Biochemist: Which surface does this minibinder cover on its target, a polymerase beta nucleotidyltransferase domain-containing protein from Campylobacterota?

The target sequence is: MRLQRSEIDIIKSTLHEIIDDAKIFLFGSRTDDTKKGGDIDLFVQTRKSITLKDELKILSRMELRGIGRKIDLIIQTPQTPPQKLFETILKEGILL

The 90-residue starting design is: MSERELAEFLDRHGDALVDLVEKHVGPAEIRKRAQVKAQAGPEVNSLVDKLRFMLDVFRYVDENPPGALKKEIEKNPDAKAAYEAIKRLQ

The predicted pose of the binder on its target:
């Protein structure tokens, strides 16, 4: 896994503060294990309705709590239209 | 402006920014605009990209019609503080 343990802990705790049922997947269009310091691509599944306020709080708190890498966050709710990308993430992503 | 400075801004003013925009545009229209941006590329999902999107929508609301936010910022000190902080970002 390319994430530090401290980064995983921050990601999980921050997301669960706002989305308590979050299933959190790490994914990336470039899964090259030889690269370090790249973006963190997160896919979150939840049954909750998620507001724009929730999304901005998640991202700002992660930054303030010490995630120094850019985070791309995709959230799937029951209202999210299906996308082919989600199938790929669920097959190839890493559940945190 | 650094990502940390943007995060500090959003921690302080993010709720008021979203409230200002959503009161005047509506959450459904915001979602439609966000869907168009998401289809343009995956880079729209970061903190900077989401903030830039929100500031673009804010600018639209503030200009159509000019003065549209006046009543809200006059009666709500948190809305006024957010409005002034956003103007300093521009």
């Amino acid at each position: 896994m390319r994430l530090q343990r401290s980064e995983i802990d921050i990601i999980k705790s921050t997301l669960h503060e706002i989305i308590d049922d979050a299933k959190i997947f790490l994914f990336g269009s470039r899964t090259d294990d030889t690269k370090k310091g790249g973006d963190i691509d997160l896919f979150v599944q939840t049954r909750k309705s998620i507001t724009l306020k929730d999304e901005l709080k998640i991202l700002s708190r992660m930054e303030l709590r010490g995630i120094g890498r850019k985070i791309d966050l995709i959230i799937q709710t029951p209202q999210t239209p299906p996308q082919k990308l989600f199938e790929t993430i669920l097959k190839e992503g890493i559940l945190l | 402006m650094s990502e940390r400075e943007l995060a500090e801004f959003l921690d302080r003013h993010g709720d008021a920014l979203v409230d200002l925009v959503e009161k005047h545009v509506g959450p459904a229209e915001i979602r439609k605009r966000a869907q168009v941006k998401a289809q343009a590329g995956p880079e729209v999902n970061s903190l900077v990209d989401k903030l830039r999107f929100m500031l673009d929508v804010f600018r639209y609301v503030d200009e159509n019609p000019p003065g549209a936010l006046k009543k809200e910022i006059e009666k709500n000190p948190d809305a006024k503080a957010a409005y002034e902080a956003i103007k300093r970002l521009q």

Structural biologist: It covers a helix whose leucines, Leu52, Leu56, Leu59 and Leu64, lie among charged residues, and a neighbouring strand around Asp72 and Leu73. All structures and binding effects here are computed predictions, not measurements.

Biochemist: What happens in the first step, methionine 54 to leucine in the binder's third helix?

Structural biologist: Methionine touches target Leu52. The mutation is predicted to be helpful and is carried forward. Leucine keeps that contact, and its less flexible side chain may fit the hydrophobic surface better.

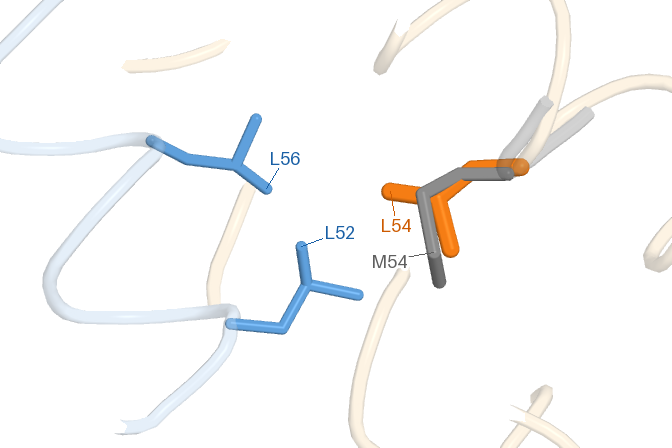
Methionine 54 to leucine beside target Leu52 and Leu56, with the old side chain gray, the new one orange and target residues blue. Here and below, any dashes link polar atoms that lie close in one sampled model; some don't hold up in repeat predictions, and the text doesn't count them.

Biochemist: And glutamate 3 to aspartate, in the first helix?

Structural biologist: Glutamate lies against target Glu63, another negative charge. The prediction is harmless but no better, so glutamate stays. Aspartate keeps both the contact and the like-charge pairing.

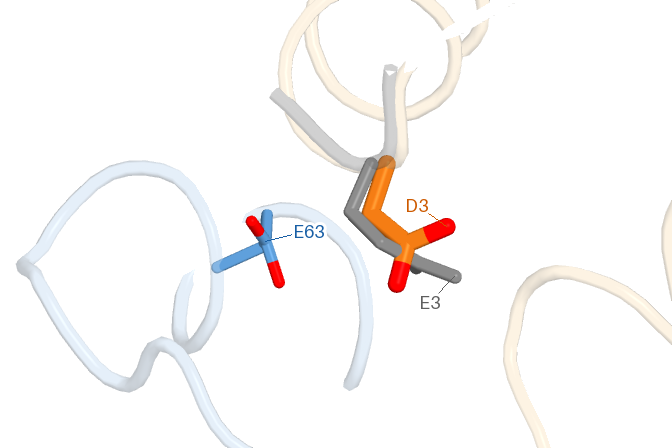
Glutamate 3 to aspartate, with target Glu63.

Biochemist: What about leucine 47 to lysine, in the third helix?

Structural biologist: Leucine rests against target Leu59 and Ser60. This step is predicted to be very harmful and is dropped. The complex cannot be modelled reliably, so new contacts are unknown; burying a charge against Leu59 is a plausible cause.

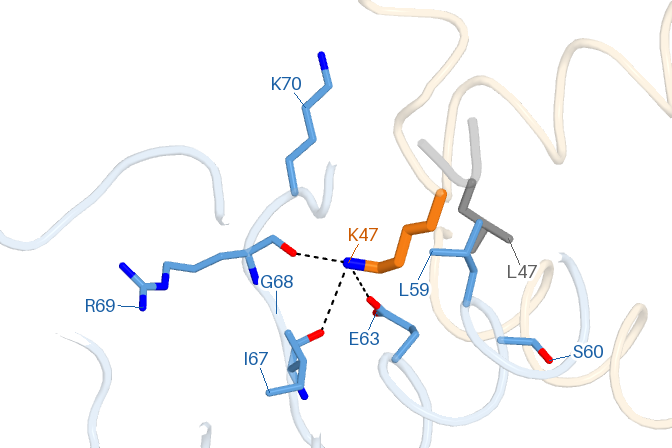
Leucine 47 to lysine, with target residues including Leu59, Ser60 and Glu63.

Biochemist: Suppose asparagine 45 to glutamine comes with leucine 47 to isoleucine?

Structural biologist: Binder Asn45, in a loop, touches target Asp72 and pairs its backbone with Leu73; Leu47 meets target Leu59 and Ser60. The pair comes out harmful and is discarded. Glutamine keeps the backbone bond but loses Asp72, while isoleucine keeps both partners. Either that loss or isoleucine's different branching could be responsible.

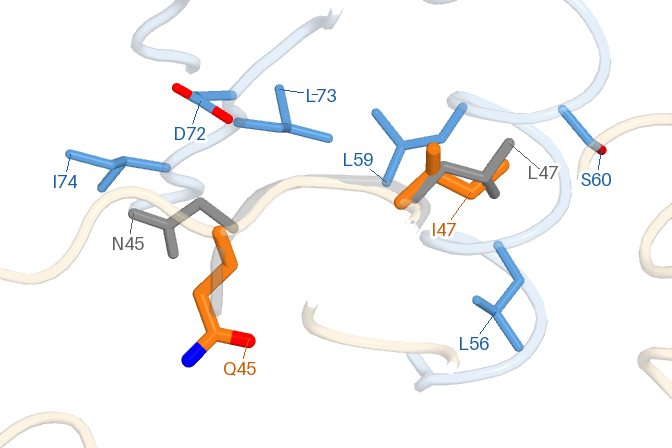
Asparagine 45 to glutamine and leucine 47 to isoleucine, with target Leu59, Ser60, Asp72 and Leu73.

Biochemist: How about aspartate 11 to glutamate with serine 46 to asparagine?

Structural biologist: The first-helix aspartate touches target Leu64, and the loop serine touches target Lys70. Together the mutations are predicted to be helpful, and both join the best design so far. The old contacts remain, while Glu11 adds a hydrogen bond to target Ser60 and a salt bridge to Arg61, and Asn46 hydrogen-bonds to target Asp72. Extra reach probably helps, though neither mutation can take sole credit.

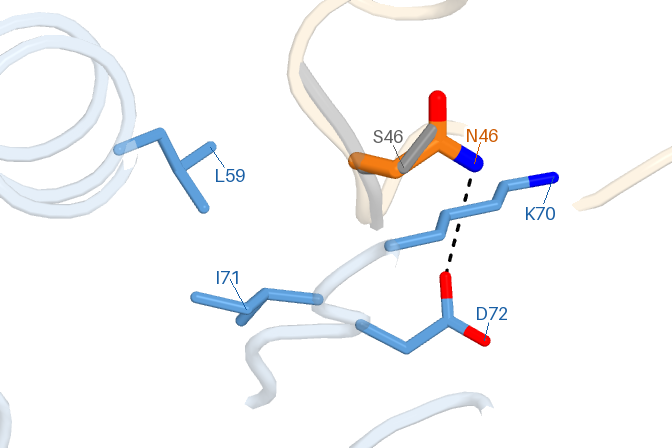
Serine 46 to asparagine, with target Leu59, Lys70, Ile71 and Asp72.

Biochemist: What does glutamate 22 to arginine do?

Structural biologist: This first-helix glutamate only grazes target Leu52. Arginine is predicted to be harmful and is left out. It finds no lasting partner, and binder Arg31 loses a hydrogen bond to the backbone of target Ile50, gained in the previous step. The cost may therefore be indirect.

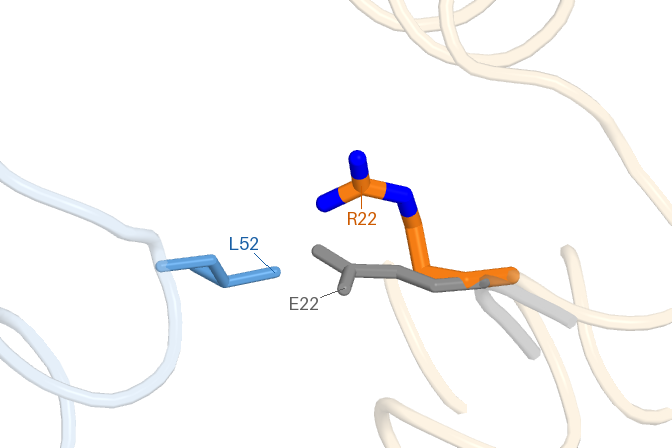
Glutamate 22 to arginine, with target Leu52.

Biochemist: And arginine 4 to alanine with aspartate 15 to glutamate, both in the first helix?

Structural biologist: Arginine covers target Leu64; aspartate touches target Lys53 and forms a salt bridge with Lys57. The predicted effect is very harmful, so neither is kept. Alanine hardly reaches the target, and glutamate retains Lys53 but loses the bridge despite its unchanged charge. Either loss could matter.

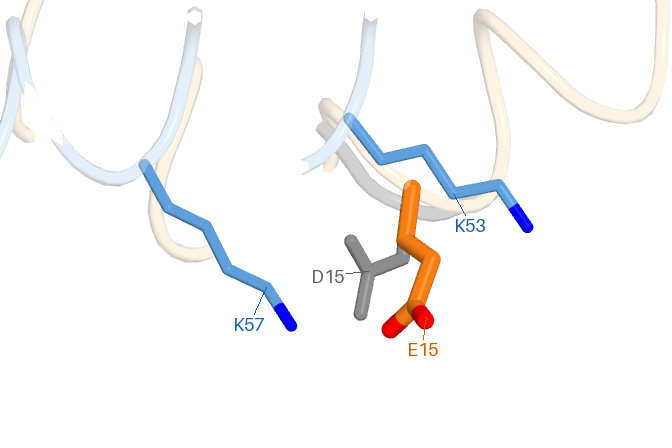
Aspartate 15 to glutamate, with target Lys53 and Lys57.

Biochemist: What of glutamate 3 to aspartate again, now on the best design so far?

Structural biologist: Glutamate still sits near target Glu63. This time the mutation is predicted to be helpful, and it is kept. Aspartate lies against Glu63, while binder Pro42 gains target Ile74, Gln83 and Phe86 and some other contacts lapse. Since the like charges remain close, the benefit may come from a shift in the binder's seating that depends on the mutations at 11 and 46.

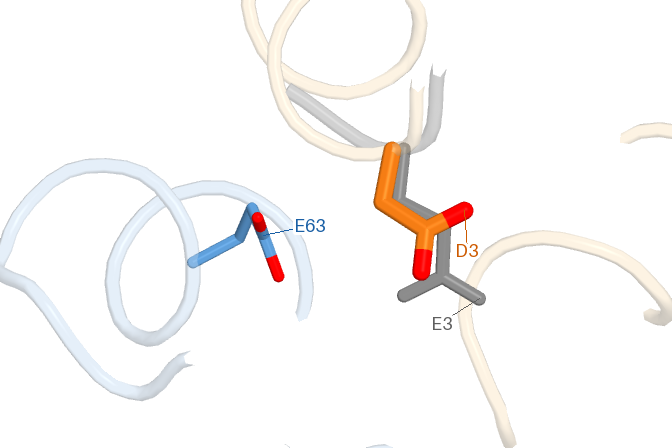
Glutamate 3 to aspartate, with target Glu63.

Biochemist: In the loop, what about glutamate 43 to glycine with asparagine 46 to serine?

Structural biologist: Glutamate sits near the like-charged target Glu55; asparagine touches target Lys70 and bonds to Asp72. This step is harmful in the predictions and is set aside. The loop backbone gains hydrogen bonds to Asp72, but serine lacks asparagine's bond, and binder Pro42 leaves target Gln83 and Phe86. Those losses, or glycine's flexibility, may outweigh removing the repulsion.

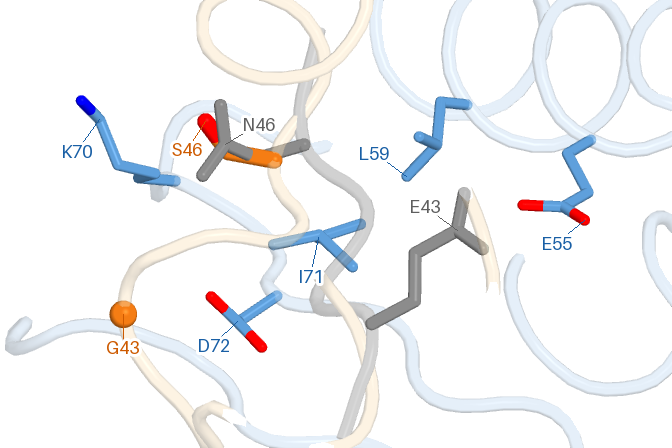
Glutamate 43 to glycine and asparagine 46 to serine, with target Glu55, Lys70 and Asp72.

Biochemist: And valine 18 to alanine?

Structural biologist: From the first helix, valine contacts target Leu52 and Lys53. Alanine is predicted to be harmless, without gain, so valine stays. Alanine retains only Lys53, but binder Phe53 now meets target Leu52, perhaps compensating.

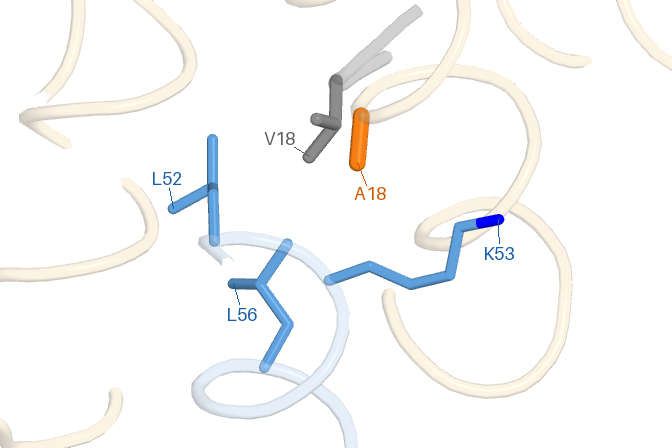
Valine 18 to alanine, with target Leu52, Lys53 and Leu56.

Biochemist: What follows from lysine 80 to arginine, in the fifth helix?

Structural biologist: Lysine has no regular partner on the target. The mutation is predicted to be harmful and is dropped. Arginine has none either. Binder Pro42 loses target Ile74, Gln83 and Phe86, but the contacts do not explain how this distant mutation acts.

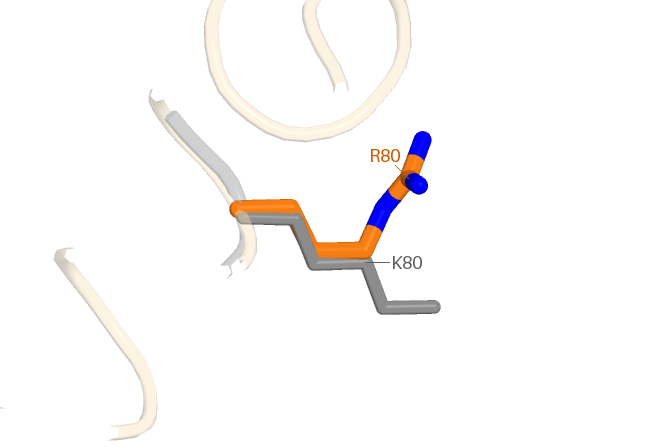
Lysine 80 to arginine, with no target residue near enough to draw.

Biochemist: How do glycine 14 to serine and aspartate 15 to glutamine fare together?

Structural biologist: The first-helix glycine skims target Leu56, and aspartate meets target Lys53 and bridges to Lys57. They are very harmful by prediction, and both are rejected. Serine makes no consistent contact, glutamine keeps only Lys53, and binder Lys50 and Leu54 lose target Leu56. Both replacements of Asp15 break its bridge, which suggests it matters, although neither is tested alone.

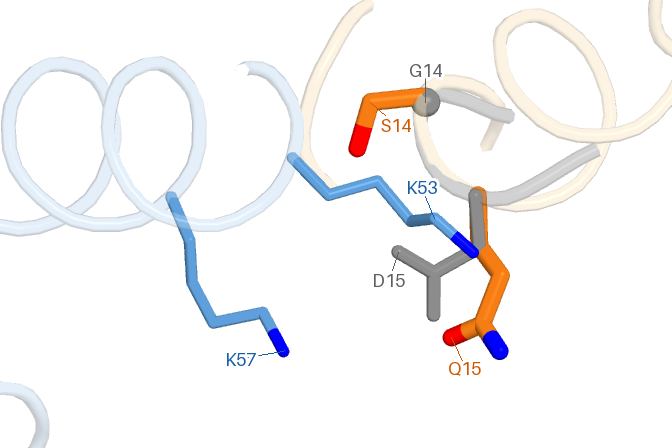
Glycine 14 to serine and aspartate 15 to glutamine, with target Lys53 and Lys57.

Biochemist: What about asparagine 46 to aspartate?

Structural biologist: Asparagine touches target Lys70 and hydrogen-bonds to Asp72. Replacing it is predicted to be harmful, so it stays. Aspartate gains a salt bridge with Lys70 but puts a negative charge beside Asp72 and cannot donate the hydrogen bond. A neutral donor that reaches Asp72 seems preferable, consistent with the serine results.

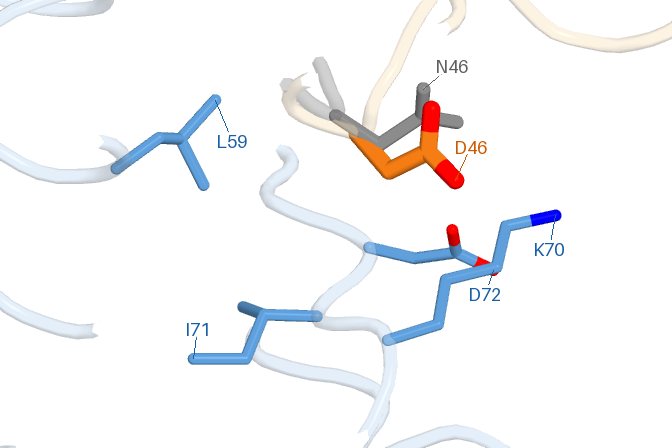
Asparagine 46 to aspartate, with target Lys70, Ile71 and Asp72.

Biochemist: And isoleucine 86 to valine, in the fifth helix?

Structural biologist: Isoleucine lies away from the target. The step looks harmless in the predictions, but brings no advantage and is not adopted. Valine also stays clear of the interface, which probably explains the tolerance.

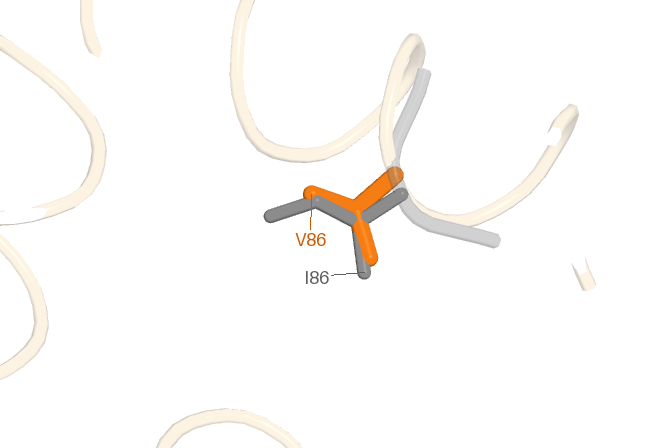
Isoleucine 86 to valine, with no target residue near enough to draw.

Biochemist: What does glutamate 22 to tyrosine give?

Structural biologist: Glutamate just brushes target Leu52. Tyrosine is predicted to be harmful and is discarded. It makes the same marginal contact, leaving the result unexplained, though both replacements here remove a negative charge that may be useful.

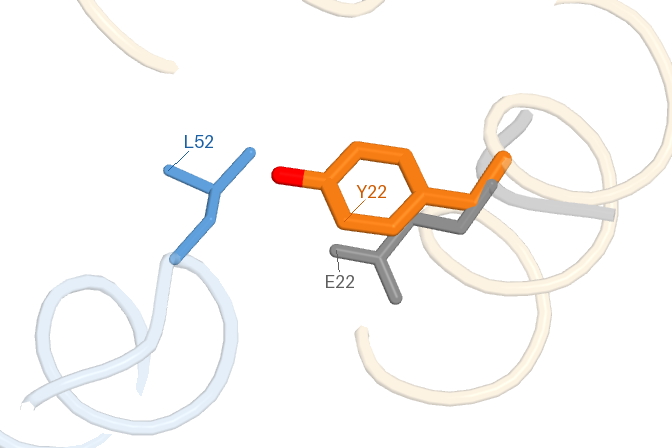
Glutamate 22 to tyrosine, with target Leu52.

Biochemist: Consider alanine 7 to serine with lysine 50 to methionine.

Structural biologist: The first-helix alanine nestles among target Ser60, Glu63 and Leu64. The third-helix lysine lies along target Leu52 and Leu56 and forms a salt bridge with Glu55. The predicted outcome is harmful, and neither is retained. Serine keeps alanine's partners; methionine touches Glu55, Leu56 and Leu59 but cannot form the bridge. That loss, or a hydroxyl in a tight space, may be the cost.

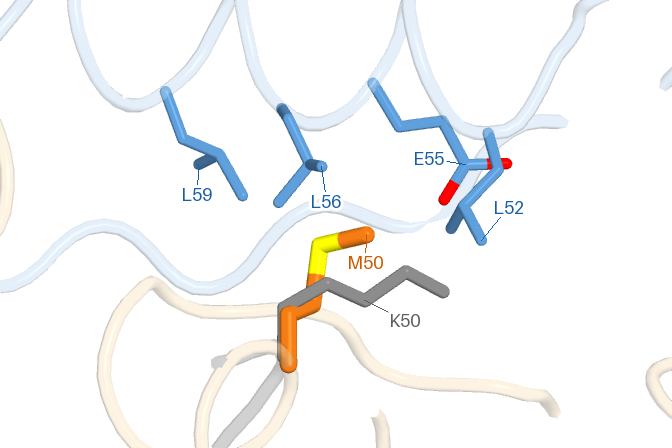
Lysine 50 to methionine, with target Leu52, Glu55, Leu56 and Leu59.

Biochemist: And aspartate 3 to leucine with isoleucine 30 to aspartate?

Structural biologist: Binder Asp3 contacts target Glu63, while Ile30, in the second helix, scarcely reaches target Leu52. This pair is predicted to be harmful and goes no further. Leu3 touches target Glu63, Arg69 and Lys70, Asp30 has no stable partner, and binder Leu10 loses target Leu56. A charge at 30 might disturb the binder's own packing, but the two effects cannot be separated.

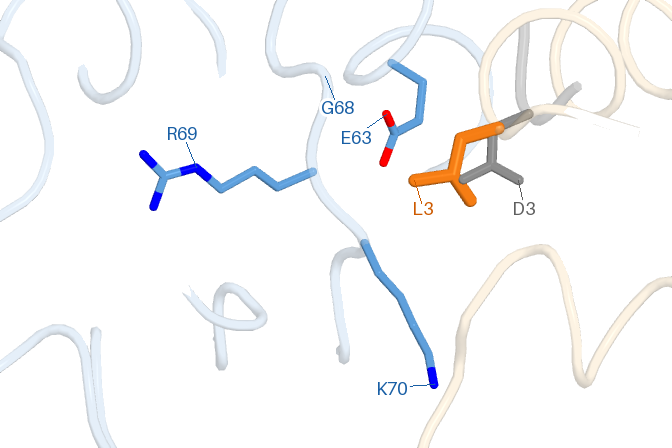
Aspartate 3 to leucine, with target Glu63, Gly68, Arg69 and Lys70.

Biochemist: What happens with asparagine 45 to valine?

Structural biologist: Asparagine lies against target Leu73, pairs backbone to backbone with it, and also bonds to that backbone through its side chain. Valine is predicted to be harmless but no improvement, so asparagine remains. Valine preserves the backbone pairing and touches target Leu59 and Leu73, so hydrophobic contact may replace the side-chain bond.

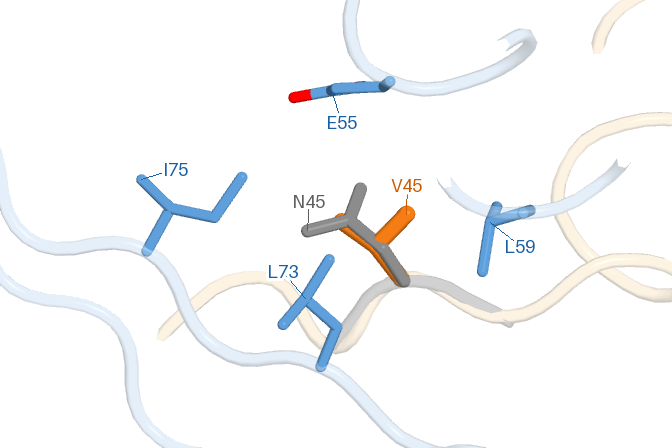
Asparagine 45 to valine, with target Glu55, Leu59, Leu73 and Ile75.

Biochemist: And asparagine 45 to proline?

Structural biologist: Asparagine starts with those same bonds to target Leu73. Proline is predicted to be very harmful and is rejected. It loses the bonds and only grazes target Ile71, Asp72 and Leu73. Proline has no amide hydrogen and restricts the backbone, which probably prevents the pairing that valine allows.

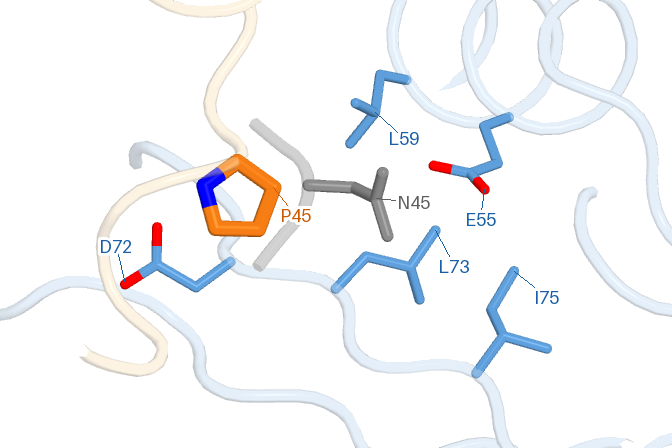
Asparagine 45 to proline, with target residues including Leu59, Asp72 and Leu73.

Biochemist: Which design is best overall?

Structural biologist: The one combining methionine 54 to leucine, aspartate 11 to glutamate, serine 46 to asparagine and glutamate 3 to aspartate. It is predicted to be far better than the start, with a confidently modelled interface.

Its sequence is: MSDRELAEFLERHGDALVDLVEKHVGPAEIRKRAQVKAQAGPEVNNLVDKLRFLLDVFRYVDENPPGALKKEIEKNPDAKAAYEAIKRLQ

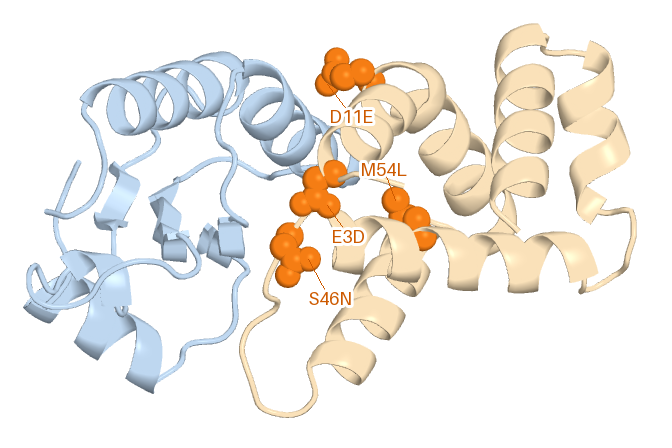
The final complex, with the target pale blue, the binder pale orange and side chains that differ from the start as orange spheres.

Biochemist: So what does this target want from a binder?

Structural biologist: The predictions favor hydrophobic cover for the target's helical leucines, notably from binder Leu47 and Leu54, bordered by matching charges of suitable length: Glu11 for target Arg61, Asp15 for target Lys57 and Lys50 for target Glu55. The evidence for those bridges comes from paired mutations. Along the target's strand, they favor a backbone at binder position 45 that can pair with Leu73, and a neutral donor at 46 that reaches Asp72. Aspartate at 3 helps only in the later background.

They disfavor lysine at 47, proline at 45, aspartate at 46, and arginine or tyrosine at 22, and they warn against giving up an existing salt bridge or assuming that a mutation away from the interface is harmless.